# Designing a minibinder against an alphaproteobacterial acyl-CoA transferase

The target was an acyl-CoA transferase from Alphaproteobacteria, possibly a single domain of it.

Target sequence: MADSYSEQVLKALYAKIQAAAPSGALVARNAAYPESIPRDGAIILRDGNPGDPEFLFSPPCYVYEHYAEVDLLVEATRDDDRDAKFDVLKQAIGVAVSDDRTLGGLCDYVLGQAPAPVDLTDLGAIGLKAATVGVILTYGTPDPLG

Starting binder: SVEMMRKALRKRIEEVKKSGKNIEELESLRERAEEALRKYKGDEREAMLELAFLFFELSKIEARNRR

Modelled complex:
């Protein structure tokens, strides 16, 4: 059975993330937080929210600005090491998004957003840095379920 | 410490609940925070990591509420 359109988009984004990630990083989709964070960190793609589409009438088409989320997790004892590891993951997402901004023609465009601010006061106590990178996927499909 | 993190998380959850939004999600976070040490059989490092992830989830809720 063929994947639905939104599943094809998300799989394509995930493949780009897998290709750009450090080889030692955990890369997962819709997974629970890991019980331990690998030395190279963790990247978790969340399917997110397609939102309400704009409907076009000729031909019929549902156009989404689908907000996906990419959680970035790093752990290090030293603050500068932690910041450097985080920046590596952030840049990897930048590479994944910029490699093909249409995801093979599935999307009109793919836009990565700067990570959302997160209060890390208590996270810093255990050496964890975490943030979410928003990824906006703009695509149209004749069938929201297909 | 685990106790300090748990107390801080509980306090912040109650503050966020004053908005009246996301109550079910916030109660789920509170329950997971109370269970963290028992879940990991007293392993404080794993319990602290779970509490840190709960802080991360709460921060996402707070960011949504500012919109």

All structures and binding outcomes described here were predicted by computation, and none was measured.

## The third helix and the target's Ile126 and Ala130

Met48Lys left predicted binding essentially unchanged, and the starting design remained the incumbent. Both side chains, on the binder's third helix, lay against the target's Ile126. Lysine's aliphatic stem could presumably stand in for methionine there.

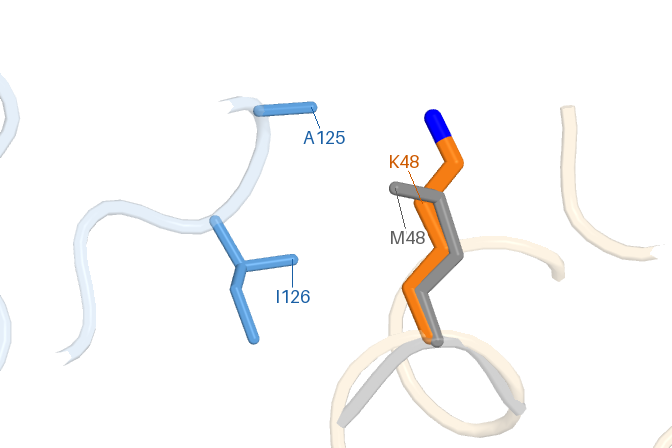
Met48Lys beside the target's Ala125 and Ile126, with the old side chain gray, the new one orange and target residues blue. In every panel, a dashed line is a polar contact in that particular model; only those that persist from model to model count as bonds in the text.

Ala8Ser+Phe56Ala+Lys60Glu performed much like the incumbent in silico and was not kept. The binder's Phe56 had covered the target's Tyr33, Asp71, Leu73, Val118, Ala130 and Ala131, whereas alanine reached only the last two. Glu60 gave up lysine's salt bridge to the target's Asp71, but escaped the like charge of its Arg46, hydrogen-bonded to its Tyr67 and met its Thr132. Ser8 only grazed the target. The pose shifted, bringing the binder's first helix against the target's Gly124, so new contacts may have offset those lost.

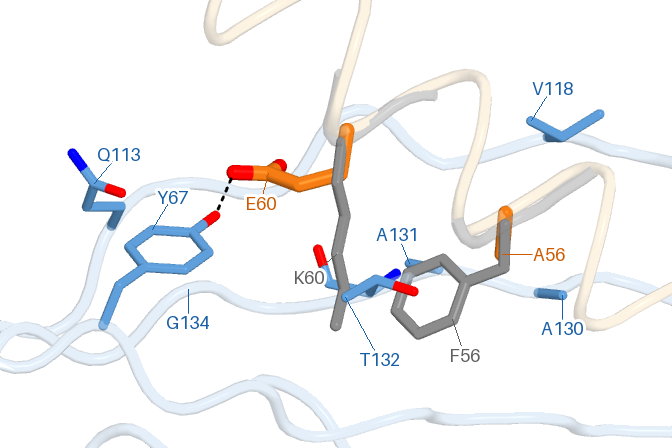
Phe56Ala and Lys60Glu near the target's Tyr67, Ala130, Ala131 and Thr132, with the old binder laid onto the new pose.

Ala8His+Ala52Phe+Ser59Arg was a poorer predicted binder than the incumbent. On the third helix, Ala52 had touched the target's Ile126, and phenylalanine also reached Leu120, Leu128 and Ala130. Arg59 leaned on the target's Val118, while His8 stayed marginal. However, the binder's Phe53 lost the target's Leu128. The new ring may have crowded its neighbour, though no single replacement could be blamed.

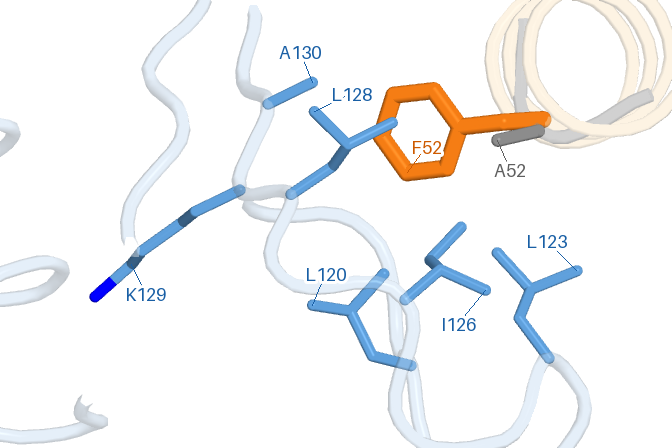
Ala52Phe among the target's Leu120, Ile126, Leu128 and Ala130.

Ala52Val alone brought a large predicted loss. Where alanine had rested on the target's Ile126, the mutant could not be placed reliably at all. Valine branches close to the backbone and favors helices less than alanine, either of which might have disturbed the fit.

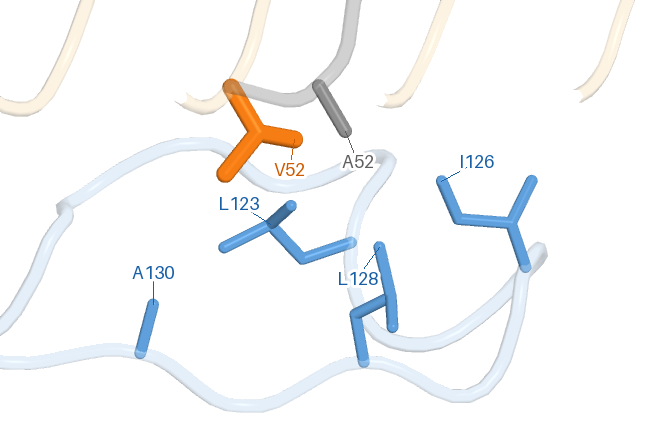
Ala52Val near the target's Leu123, Ile126, Leu128 and Ala130.

## Around the target's Tyr33 and Glu35

Arg12Lys+Tyr40Pro+Phe53Gln underperformed badly in silico, again without a dependable binding mode. In the incumbent, Arg12 had lain against the target's Asp119, Tyr40 had brushed its Glu35, and Phe53 had nestled among its Tyr33, Leu73 and Leu128. A polar amide seemed ill suited to that hydrophobic patch, but proline could also have distorted the binder's second helix.

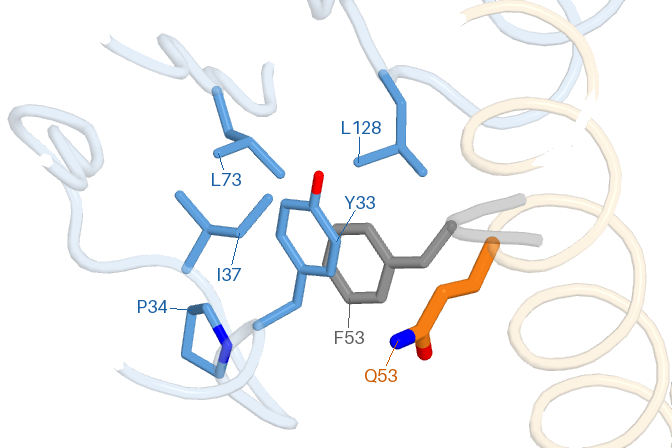
Phe53Gln at the patch formed by the target's Tyr33, Pro34, Ile37, Leu73 and Leu128.

Ile13Val+Glu50Gln+Phe53Tyr was a better predicted binder and became the incumbent. Tyr53 kept phenylalanine's partners, added the target's Pro34 and Ile37, and hydrogen-bonded to the Pro34 backbone. The binder's Tyr40 and Glu46 also engaged the target's Glu35. Positions 13 and 50 made no lasting contact before or after. Tyrosine offered the most visible explanation, a ring for the hydrophobic patch with a hydroxyl for its edge, but the three replacements were not separated.

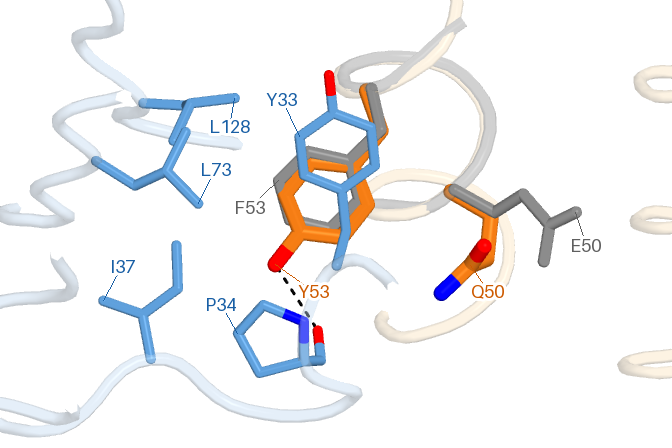
Phe53Tyr and Glu50Gln, shown with the target's Tyr33, Pro34, Ile37, Leu73 and Leu128.

Glu46Gln gave a further predicted gain and was carried forward into the new incumbent. The binder's Glu46, early in the third helix, had pressed against the target's Glu35, putting like charges together. Glutamine kept the packing and hydrogen-bonded to the Glu35 backbone. Exchanging repulsion for a hydrogen bond probably explained the gain, which came even though the binder's Tyr53 slipped off the target's Ile37.

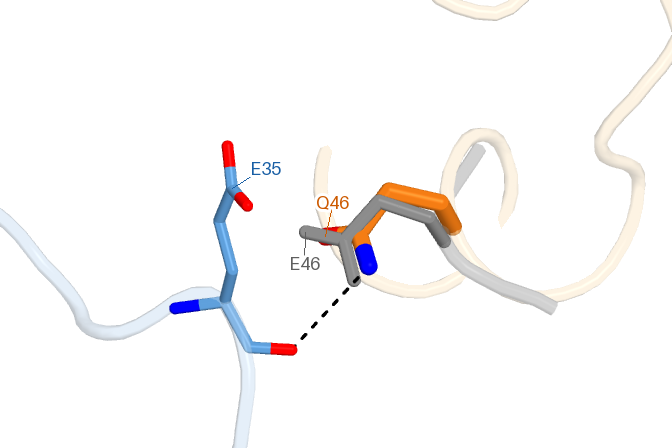
Glu46Gln next to the target's Glu35.

Tyr53Ala produced a far poorer predicted binder than this incumbent, with no trustworthy pose. A methyl group could neither span the target's Tyr33, Pro34, Leu73 and Leu128 nor make tyrosine's hydrogen bond. This suggested that the binder's residue 53 anchored the interface.

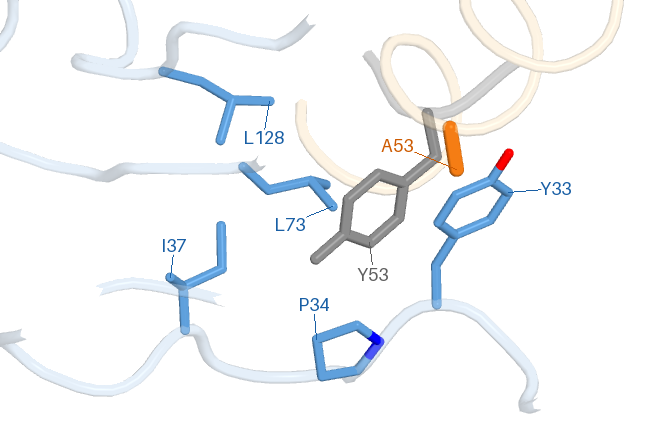
Tyr53Ala facing the target's Tyr33, Pro34, Leu73 and Leu128.

## The target's strands and the loop around Leu123

Phe56Val made no clear difference in silico, so phenylalanine stayed. The ring had spread across the target's Tyr33, Asp71, Leu73, Ala130 and Ala131, while valine touched only Tyr33 and Val118. Other binder residues may have compensated, as Arg45 hydrogen-bonded to the target's Ile126 backbone and Phe55 reached its Leu120. Extensive contact had not made Phe56 indispensable.

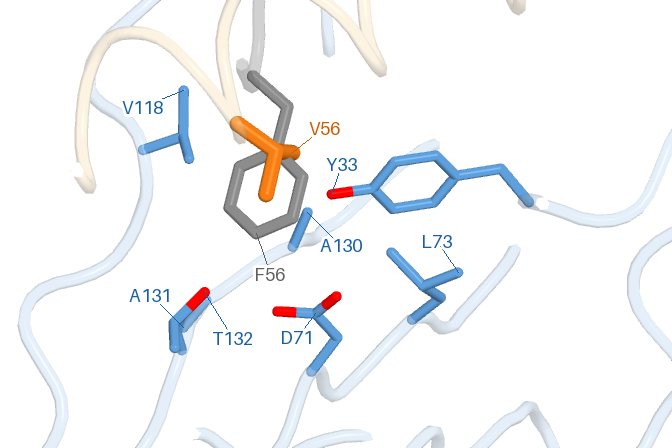
Phe56Val near the target's Tyr33, Asp71, Leu73, Val118, Ala130 and Ala131.

Met48Lys, tried on the current incumbent, was again neutral in prediction and was set aside. Lysine preserved methionine's contact with the target's Ile126, and the binder's Tyr53 regained the target's Ile37 without evident benefit.

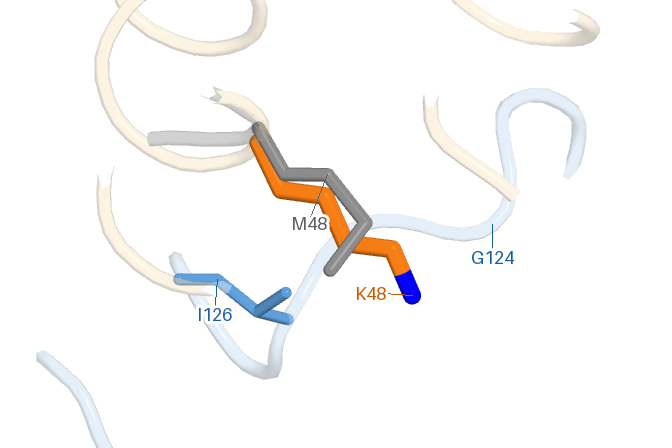
Met48Lys alongside the target's Gly124 and Ile126.

Arg6Lys+Ala8Leu+Glu34Asp brought neither predicted gain nor loss and was not adopted. None of these positions, on the binder's first two helices, had held a steady contact. Afterwards only Leu8 skimmed the target's Leu123, apparently too lightly to matter.

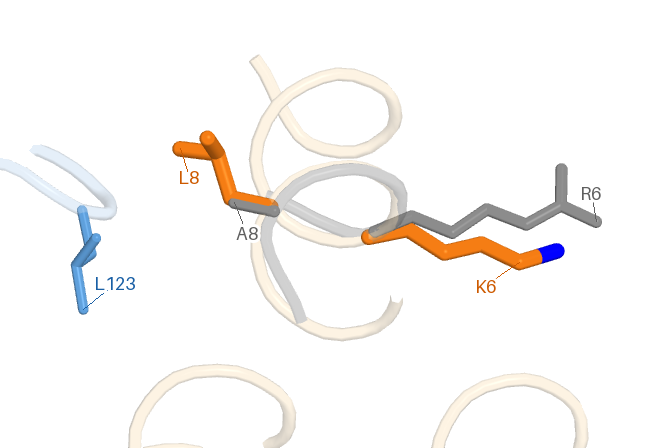
Ala8Leu and Arg6Lys, shown with the target's Leu123.

Ala52Glu roughly matched the incumbent in silico and did not displace it. Alanine had by now been resting on the target's Leu120. Glutamate met Thr121 and Ile126 instead, and the binder's first helix picked up contacts with the same loop. Smallness was therefore not essential. Perhaps a flexible, helix-friendly side chain could turn aside where valine or a rigid ring could not.

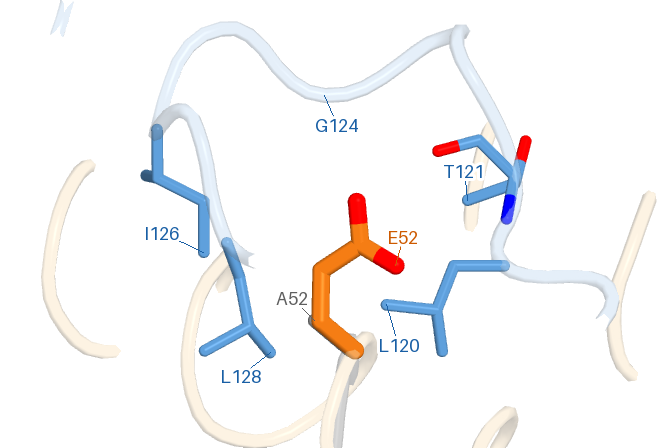
Ala52Glu among the target's Leu120, Thr121, Ile126 and Leu128.

## The middle of the third helix

Tyr53Val+Phe55Ser+Arg67Lys caused a large predicted loss. Val53 retained the target's Tyr33 and Leu73 but lost Pro34, Leu128 and the backbone hydrogen bond. Ser55 gave up phenylalanine's contact with the target's Leu123, and the binder's terminal residue lost a faint touch with the target's Tyr67. Shrinking residue 53 was a plausible cause, given the alanine mutant, but the other replacements may have contributed.

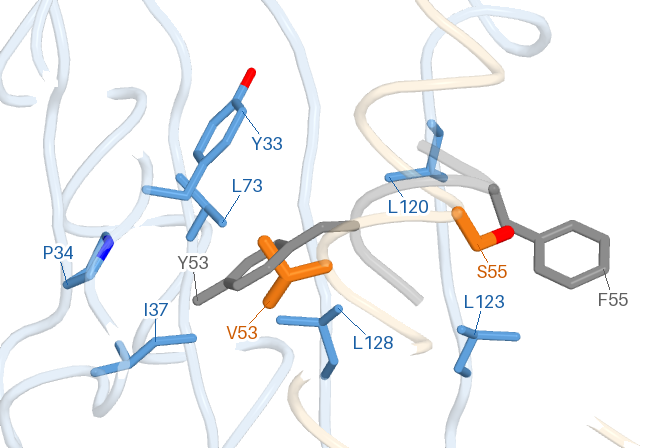
Tyr53Val and Phe55Ser near the target's Tyr33, Pro34, Leu73, Leu123 and Leu128.

With Glu3Met+Lys7Glu+Phe55Leu, predicted binding held level and the incumbent stood. The binder's positions 3 and 7 stayed clear of the target. Leu55 kept the ring's contact with the target's Leu123 and added Asp122, suggesting that an aliphatic side chain was sufficient here.

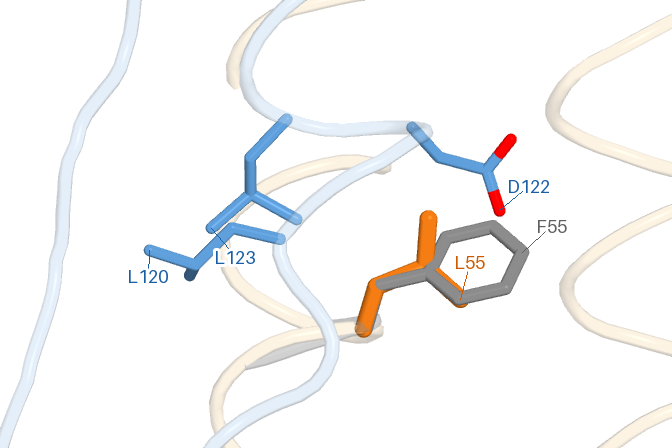
Phe55Leu beside the target's Leu120, Asp122 and Leu123.

Phe56Tyr was an equivalent predicted binder and was not retained. Tyrosine kept most of the packing, apart from the target's Leu73, and hydrogen-bonded to its Asp71, its Thr132 and the backbone of Ala131 and Thr132. These bonds may merely have repaid the cost of taking polar groups out of water.

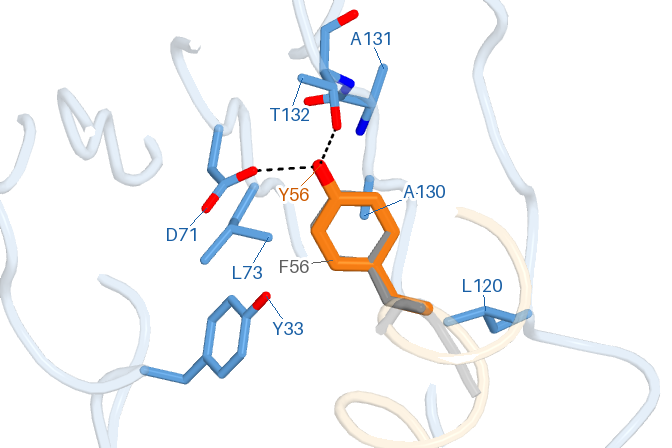
Phe56Tyr near the target's Tyr33, Asp71, Ala130, Ala131 and Thr132.

Tyr53Met fell far below the incumbent in silico. Methionine touched the target's Tyr33, Pro34, Ile37 and Leu73, but missed Leu128 and lacked the hydrogen bond to Pro34. The binder's Glu57 and Lys60 also lost their hydrogen bonds to the target's Tyr33. Hydrophobicity alone seemed insufficient, and a flat, rigid ring probably helped seat the surrounding helix.

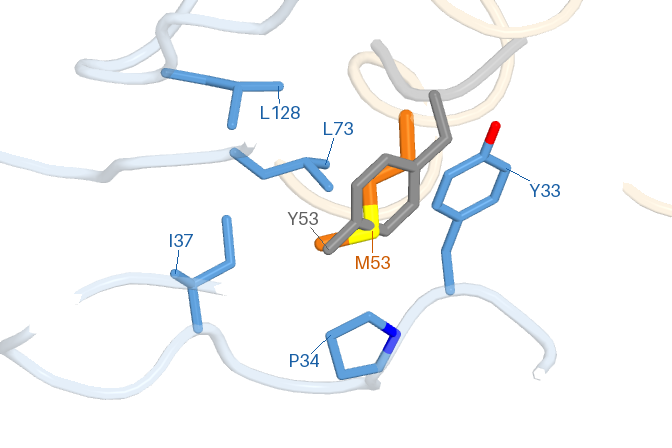
Tyr53Met against the target's Tyr33, Pro34, Ile37, Leu73 and Leu128.

## The complex and the target's preferences

The best design overall carried Ile13Val+Glu46Gln+Glu50Gln+Phe53Tyr. It was a far better predicted binder than the starting design, with a confidently modelled interface.

Final binder: SVEMMRKALRKRVEEVKKSGKNIEELESLRERAEEALRKYKGDERQAMLQLAYLFFELSKIEARNRR

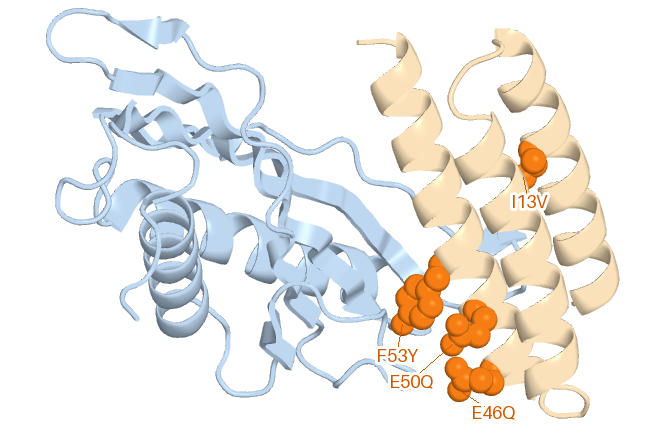
The whole final complex, with the target pale blue, the binder pale orange and side chains that differ from the start as orange spheres.

The predictions favored an aromatic ring at binder position 53, set among the target's Tyr33, Pro34, Leu73 and Leu128. Phenylalanine served, and the best design used tyrosine, which also bonded to the Pro34 backbone. Every mutant with a nonaromatic residue there suffered a large predicted loss. At binder position 46, facing the target's Glu35, a neutral hydrogen-bond donor was preferred to an acid.

Around this core, the binder's Arg45 and Lys60 formed salt bridges with the target's Glu75 and Asp71, and its Tyr40 and Glu57 hydrogen-bonded to the target's Glu35 and Tyr33, although none was tested alone. The packing positions were more forgiving: binder position 48 accepted methionine or lysine, 55 phenylalanine or leucine, and 56 phenylalanine, tyrosine or valine. Position 52 tolerated alanine or glutamate, while the predictions argued against valine and, less certainly, phenylalanine.